# A minibinder against Mesonia arsenate reductase

The binder covers a surface of Mesonia arsenate reductase where nonpolar strand residues lie beside a helix bearing glutamates, bordered by loops and the target's N-terminal stretch. The binder has 65 residues and meets this surface mainly through its second helix. All complexes here are computer models, and all outcomes are predictions drawn from them, not measurements.

Target sequence: MALLARDDRQMVLLYHPDIELGKQCFATAQAAEIKVLSINLEKNNISDTEWVEVSKLLNKSLPEMINQQHPVFKEIYGDSQPKLDQHDAIKILNKHPETLVYPIAIRGNQALQATKTADITKLFSSDSKGFDKKAIKSNENR

Starting binder: SEIMRLYRQIARIAADNPGSQRIQLKFYMLQNRIADLVEAGAPDEELLAVLRQTLRDMRDILAAQ

The predicted pose of the binder on its target:
């Protein structure tokens, strides 16, 4: 019987194809030897709960995941500089996913924002020495 | 157990819909969340709530396609 566990055999990539870094990360993921589930954010809406889970994996707030210098952001708020709460950030990411500041890679309990294309390759190895092994088989430290 | 029954039902939906990025992501994130809850020692009713919500979400995704 299989245990309830993270799927650390594949990586998830969240990207927007209209963003050059996103296109480059998608292309790099296609060359990976591991399976990559590439989520095209132009074509797929992410649920509110999924955005929250991604932000938790990154250890970042949802507003920190938005490029507030993106031209679309100015169309929404004009010249004002609003303080976004979590609810505002989810609405923006769902309606305008092109405002996602960096592509996001997820594998097991690790996630990163790719500030450059090569960053996603950090998750191609399944044996990271800094990786917490608590995800295997529900065994865990208390 | 009801937890394993719901999980297998969700896994079957994911296996039957390999071309649906939304279904695949929903299943991937469920696996992460369930693992976190098990690690935290969460009560069964919390696991059941997450599984039931995931099943509803998957049905909604499929109905919209």
């Amino acid at each position: 019987m299989a245990l309830l566990a993270r799927d650390d055999r594949q990586m998830v990539l969240l990207y927007h194809p209209d963003i050059e870094l996103g296109k480059q990360c998608f292309a790099t993921a296609q060359a990976a030897e591991i399976k990559v589930l590439s989520i095209n954010l132009e074509k797929n809406n992410i649920s509110d709960t999924e955005w929250v889970e991604v932000s938790k994996l990154l250890n970042k707030s949802l507003p920190e995941m938005i490029n507030q210098q993106h031209p679309v952001f100015k169309e929404i708020y004009g010249d004002s500089q609003p303080k976004l709460d979590q609810h505002d950030a989810i609405k923006i990411l769902n309606k305008h996913p092109e405002t996602l500041v960096y592509p996001i890679a997820i594998r097991g309990n690790q996630a990163l924002q790719a500030t450059k294309t090569a960053d996603i390759t950090k998750l191609f190895s399944s044996d990271s020495k800094g990786f917490d092994k608590k995800a295997i088989k529900s065994n865990e430290n208390r | 157990s009801e937890i394993m029954r719901l999980y297998r039902q969700i896994a079957r939906i994911a296996a039957d819909n390999p071309g649906s990025q939304r279904i695949q992501l929903k299943f991937y994130m469920l696996q992460n969340r369930i693992a976190d809850l098990v690690e935290a020692g969460a009560p069964d009713e919390e696991l059941l709530a997450v599984l039931r919500q995931t099943l509803r979400d998957m049905r909604d995704i499929l109905a919209a396609q």

Every change is made in the binder, on the running best.

## Trial 1: L25F/Y28F

In helix 2, Leu25 rests against target Val12, Ile39 and Glu50. Tyr28 touches target Val12 and hydrogen-bonds to the backbone of Asp7, Gln10 and Gly108. The variant is predicted to bind more tightly and becomes the running best. Phe25 additionally reaches target Leu14 and Ile46, while Phe28 gives up the hydrogen bonds and lies against Gln10, Val12 and Ile106. Fuller nonpolar packing probably helps, though the changes are not tested separately.

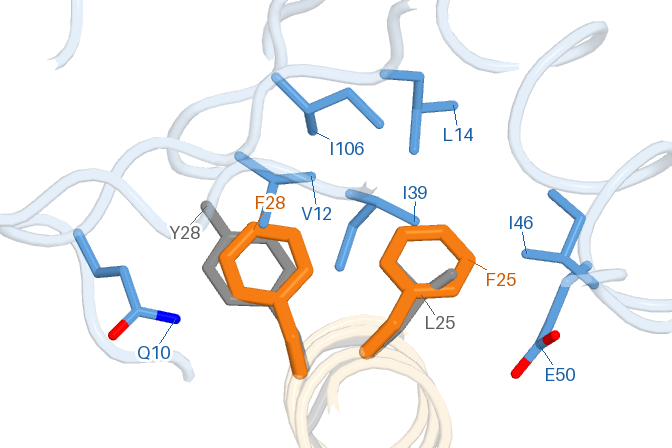
L25F/Y28F near target Val12, Leu14, Ile39 and Ile106, with old side chains gray, new ones orange and target residues blue. Each close-up shows one of several predicted models, with close polar atoms joined by dashes; only those that persist from model to model count as bonds in the text.

## Trial 2: Y7K/K26N

Tyr7, in helix 1, touches target Leu4, and Lys26 forms a salt bridge with target Glu50. This pair scores below the running best. Lys7 contacts target Leu3, Leu4 and the Arg142 backbone, and Asn26 hydrogen-bonds to Glu50. Losing either the charge pair or the aromatic ring could be responsible.

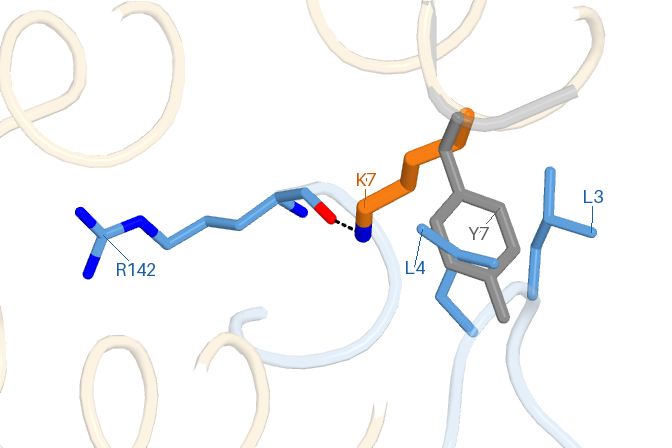
Y7K with target Leu3, Leu4 and Arg142.

## Trial 3: F25N

Phe25 sits among target Val12, Leu14, Ile39, Ile46 and Glu50. With asparagine there, the design is predicted to bind far more weakly. No reliable binding arrangement emerges, probably because a small polar amide cannot fill this largely hydrophobic pocket.

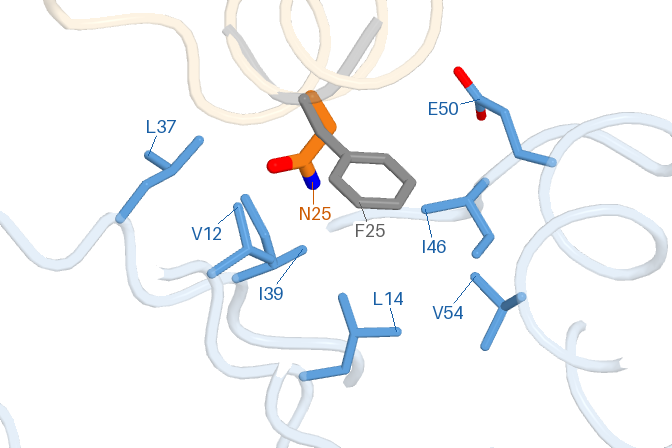
F25N with target Val12, Leu14, Ile39 and Ile46.

## Trial 4: F28L/Q31W

Phe28 lies against target Gln10, Val12 and Ile106, while Gln31 only grazes target Ala5 and Arg6. Together the changes score far below the running best. The model cannot place the binder with confidence. Leucine may cover too little surface, or tryptophan may crowd the target's N-terminal loop.

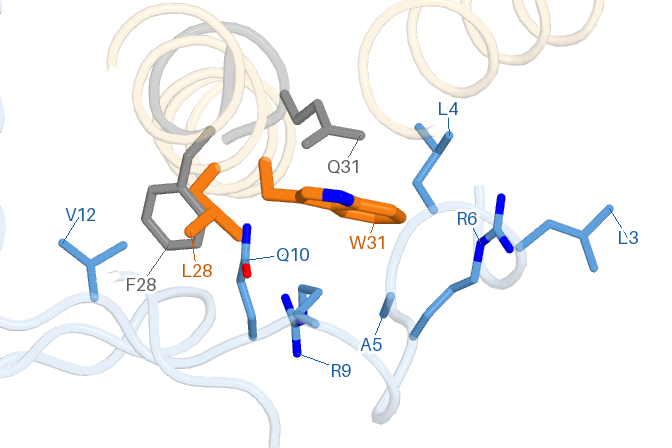
F28L/Q31W near target Ala5, Arg6, Gln10 and Val12.

## Trial 5: F28D

Here Phe28 alone changes, at its site against target Gln10, Val12 and Ile106. Aspartate is predicted to weaken binding greatly. Again the binder's placement is uncertain. A charged group is costly to bury against valine and isoleucine, which likely compounds the loss of the ring.

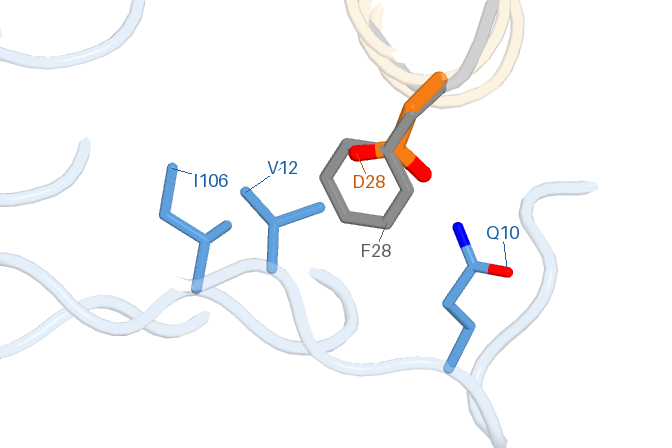
F28D with target Gln10, Val12 and Ile106.

## Trial 6: N32R/A35G/D36N

Asn32, Ala35 and Asp36 all contact target Arg6, with Asp36 forming a salt bridge. The changes are predicted to strengthen binding, and all three are carried forward.

Arg32 extends along target Arg6, Leu57 and Gly108, hydrogen-bonds to Asn109 and, in this model, pairs with Glu53. Asn36 hydrogen-bonds to target Arg6 and Asn109, while Gly35 makes little contact. The wider network plausibly outweighs the lost salt bridge, but no single change can take the credit.

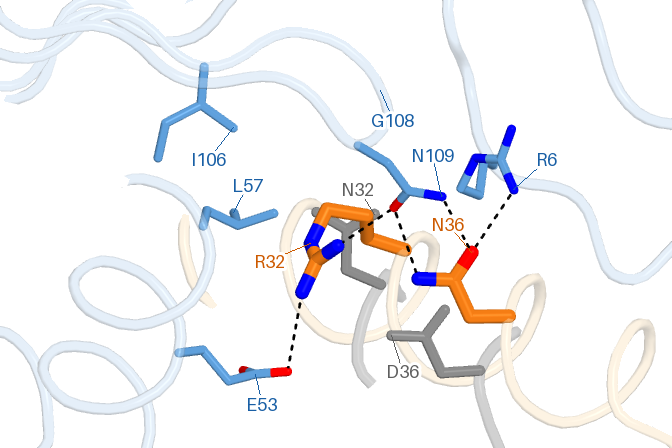
N32R and D36N with target Arg6, Glu53, Leu57 and Asn109.

## Trial 7: L30F

Leu30, in helix 2, has no lasting contact with the target. The phenylalanine variant scores above the running best and replaces it. Phe30 makes no lasting contact either, although binder Tyr7 gains a hydrogen bond to the target's Leu3 backbone. The effect may be indirect, as the contacts do not clearly explain it.

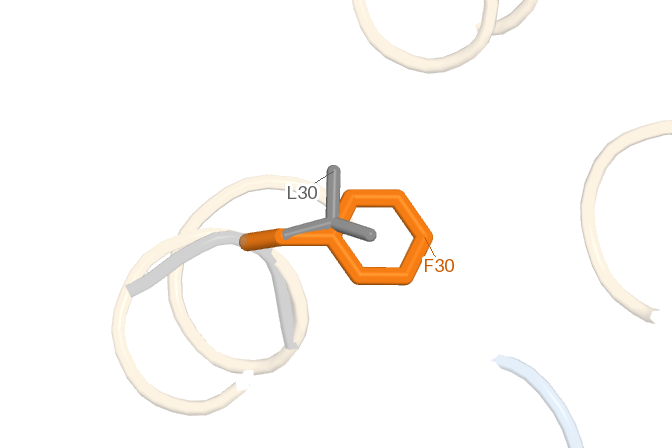
L30F, with no target residue close enough to draw.

## Trial 8: N36S

Asn36 hydrogen-bonds to target Arg6 and Asn109. With serine, the design is predicted to bind more weakly. Ser36 hardly reaches either partner, and binder Arg32 loses its packing against Arg6. Serine is probably too short to link these two target loops.

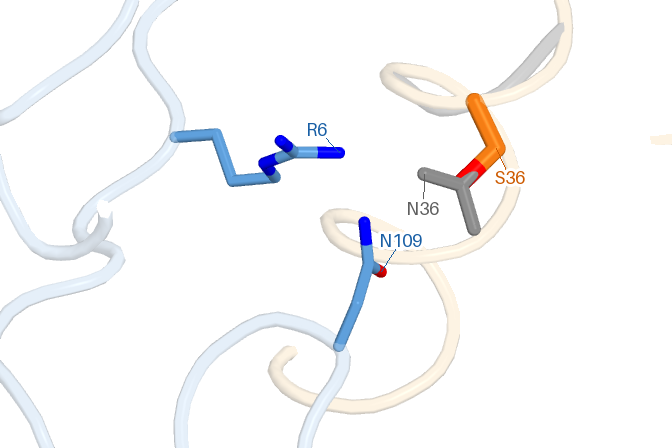
N36S with target Arg6 and Asn109.

## Trial 9: R22E/E39R

Arg22 touches target Asn44, and Glu39 forms a salt bridge with target Arg6. Reversing both charges is predicted to weaken binding. Glu22 keeps its contact and adds a hydrogen bond to the target's Asn45 backbone, but Arg39 puts positive charge beside Arg6. That repulsion is the likelier cause, though it is not isolated.

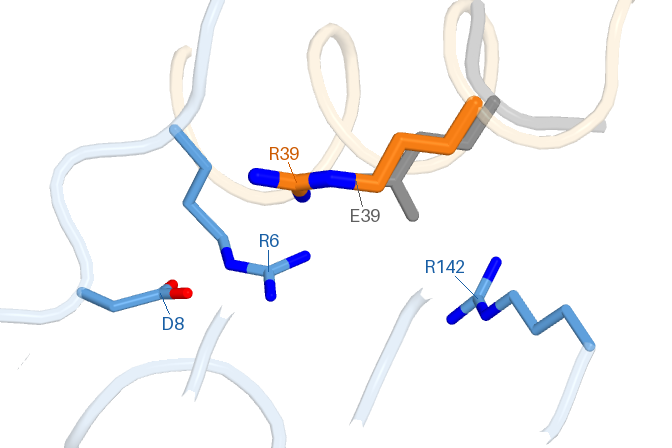
E39R with target Arg6, Asp8 and Arg142.

## Trial 10: Q21E/M29F/V38I

Gln21 rests on target Ile39 and hydrogen-bonds to Asn44 and the backbone of Ser38 and Asn40. Met29 touches target Glu53, and Val38 touches target Leu4. The combination scores far below the running best.

Glu21 loses the Ser38 bond, as might be expected when a carboxylate replaces an amide that can donate hydrogen bonds. Phe29 additionally reaches target Val54 and Leu57, Ile38 stays on Leu4, and binder Arg33 loses its salt bridge with target Glu53. The lost polar contacts may outweigh the added packing.

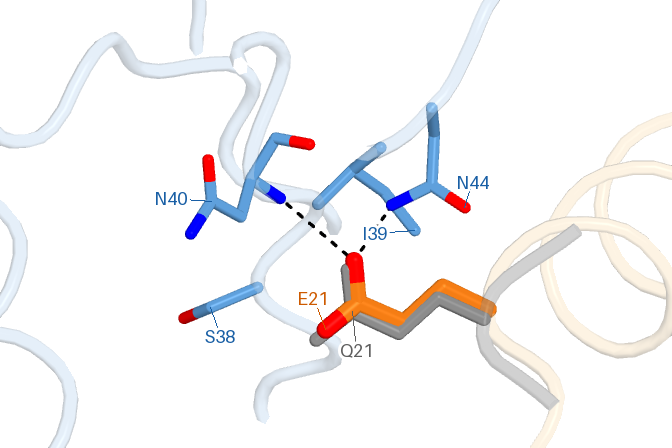
Q21E with target Ser38, Ile39, Asn40 and Asn44.

## Trial 11: Q24Y

Gln24 leans on target Leu37, a strand residue. Tyrosine here is predicted to weaken binding. The larger ring finds no partner beyond Leu37, and the contacts leave the decline unexplained.

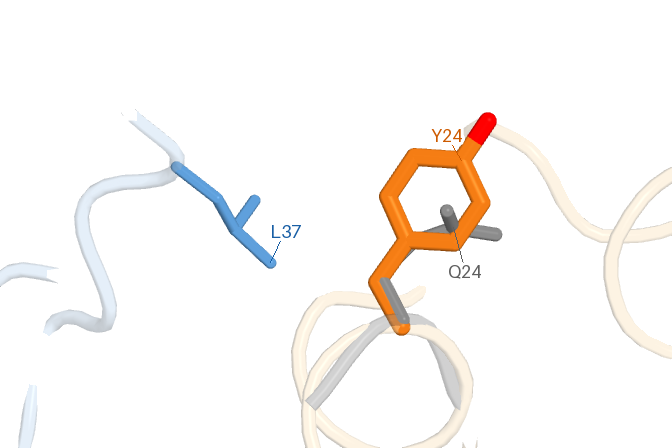
Q24Y beside target Leu37.

## Trial 12: Q21S/Q31W

Gln21 hydrogen-bonds to target Ser38, Asn40 and Asn44, whereas Gln31 only brushes target Ala5, Arg6 and Asp7. This variant is predicted to bind much more weakly. Trp31 settles against Ala5 and Asp7, but Ser21 is too short to keep the hydrogen bonds. Their loss is a plausible cause, although Q31W, also present in trial 4, may contribute.

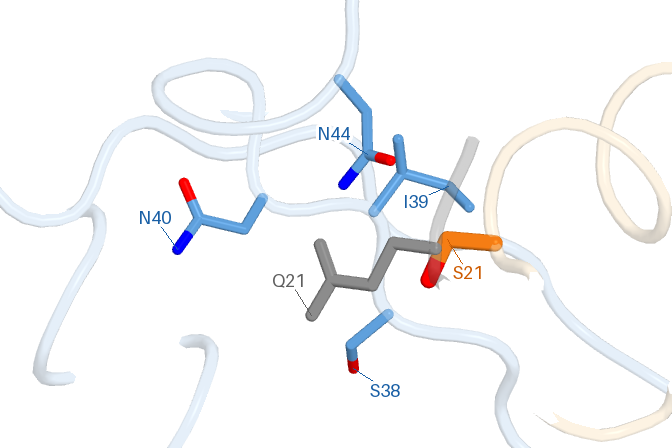
Q21S with target Ser38, Ile39, Asn40 and Asn44.

## Trial 13: Q31R/R32I/N36H

Gln31 skims the target's N-terminal loop. In the running best, Arg32 lies along target Arg6 and Leu57 and hydrogen-bonds to Asn109 and the Gly108 backbone, while Asn36 links Arg6 and Asn109. The variant scores far below it.

Arg31 and Ile32 make only glancing contact, His36 keeps just the Asn109 bond, and binder Arg33 loses its salt bridge with target Glu53. Dismantling much of this polar network probably accounts for the drop.

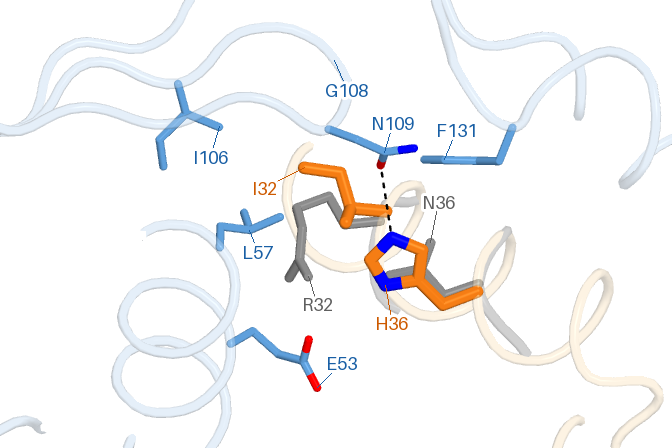
R32I and N36H with target Glu53, Leu57, Gly108 and Asn109.

## Trial 14: R32K

This change keeps the charge of Arg32, which touches target Arg6, Leu57, Gly108 and Asn109. The lysine variant is predicted to bind more weakly. Lys32 retains the Leu57 contact and the hydrogen bonds but no longer packs against Arg6 or Gly108. Arginine's broad, flat guanidinium group seems to supply something that charge alone does not.

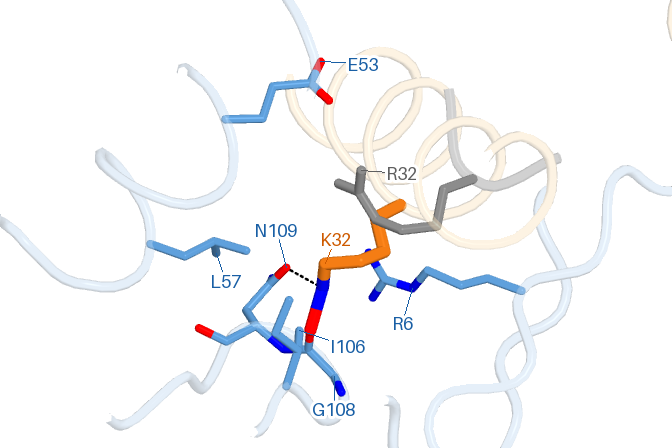
R32K with target Arg6, Leu57, Gly108 and Asn109.

## Trial 15: Q21R/K26R/R32K

Gln21 hydrogen-bonds to target Ser38, Asn40 and Asn44, Lys26 pairs with target Glu50, and Arg32 spans target Arg6 to Asn109. Changing all three is predicted to weaken binding sharply.

Arg26 pairs with both Glu50 and Glu53, but binder Arg33 loses Glu53. Arg21 keeps only the Ser38 bond, and Lys32 sits near the like-charged Arg6 and loses Asn109, as does binder Asn36. The drop exceeds that of R32K alone, so the other changes probably add to it.

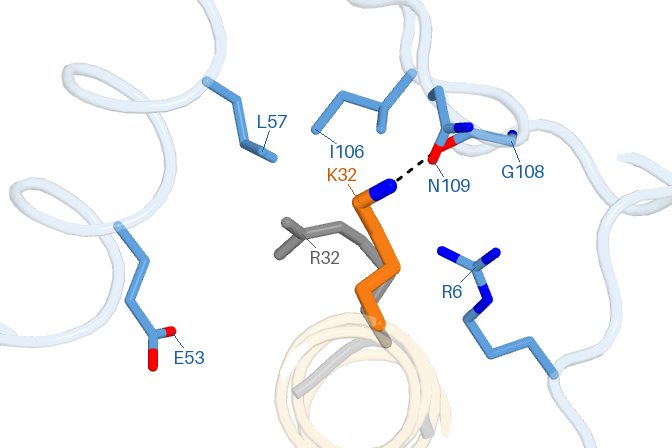
R32K, as modelled in this combination, with target Arg6, Leu57, Ile106 and Gly108.

## Trial 16: F28Y/V38I

Phe28 contacts target Gln10, Val12 and Ile106, and Val38 contacts target Leu4. The pair scores about level with the running best, which is kept. Tyr28 trades Ile106 for target Asp7 and backbone hydrogen bonds to Gln10 and Gly108, while Ile38 stays on Leu4. Either ring appears acceptable at position 28, which hints that L25F drove the gain in trial 1.

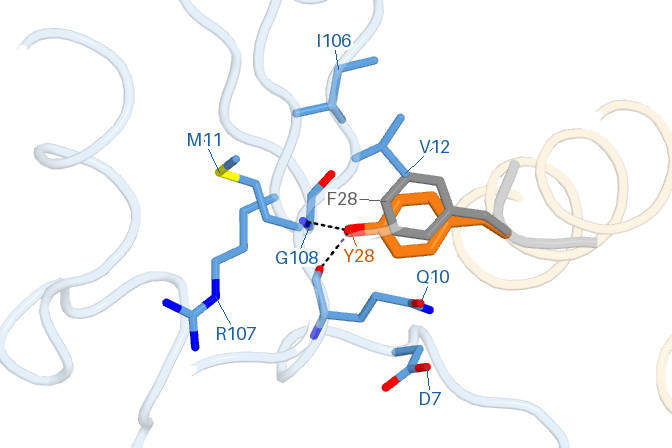
F28Y with target Asp7, Gln10, Val12, Ile106 and Gly108.

## Trial 17: M4W/F25W/R33H

Met4 touches target Leu3 and Leu4, Phe25 fills the pocket around target Val12 and Ile39, and Arg33 pairs with target Glu53. This design is predicted to bind far more weakly.

Trp4 touches target Ala2 and Leu4, and Trp25 additionally reaches target Val54 and Ile106. However, His33 has no stable partner, and binder Arg32 and Asn36 both lose target Asn109. The bulkier ring may displace the helix, or the lost salt bridge may dominate.

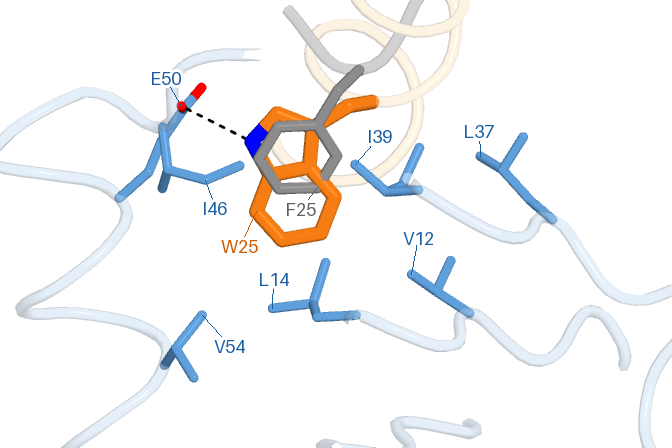
F25W with target Val12, Leu14, Ile39, Ile46, Glu50 and Val54.

## The overall best design

The design from trial 7, carrying L25F/Y28F/L30F/N32R/A35G/D36N, is the overall best. It scores far above the starting binder, and its interface is modelled with confidence.

Final binder: SEIMRLYRQIARIAADNPGSQRIQFKFFMFQRRIGNLVEAGAPDEELLAVLRQTLRDMRDILAAQ

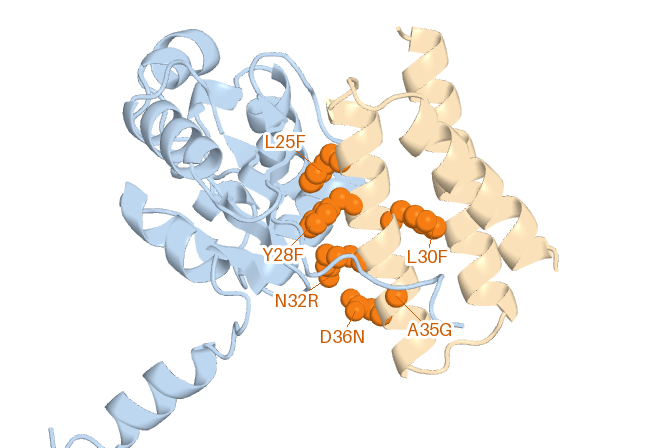
The final complex, with the target pale blue, the binder pale orange and side chains that differ from the start as orange spheres.

## What this target wants from a binder

The predictions favor an aromatic core on helix 2: phenylalanine at binder position 25, among target Val12, Leu14, Ile39 and Ile46, and phenylalanine or tyrosine at 28, over target Val12. Around it they favor polar side chains with enough reach: Gln21 for the target's Ser38 to Asn44 segment, and Arg32 and Asn36 for target Arg6 and Asn109. Phe30 is favored for reasons that remain unclear.

The best model also pairs binder Lys26, Arg33 and Glu39 with target Glu50, Glu53 and Arg6 respectively, and covers target Leu4 with binder Met4, Tyr7, Ile34 and Val38. None of these binder positions is tested alone.

The predictions argue against small polar or charged residues at 25 and 28, serine at 36, lysine at 32 and tyrosine at 24. Less directly, they disfavor replacing Gln21, putting tryptophan at 31, placing positive charge at 39, and adding bulk at the expense of the surrounding polar contacts.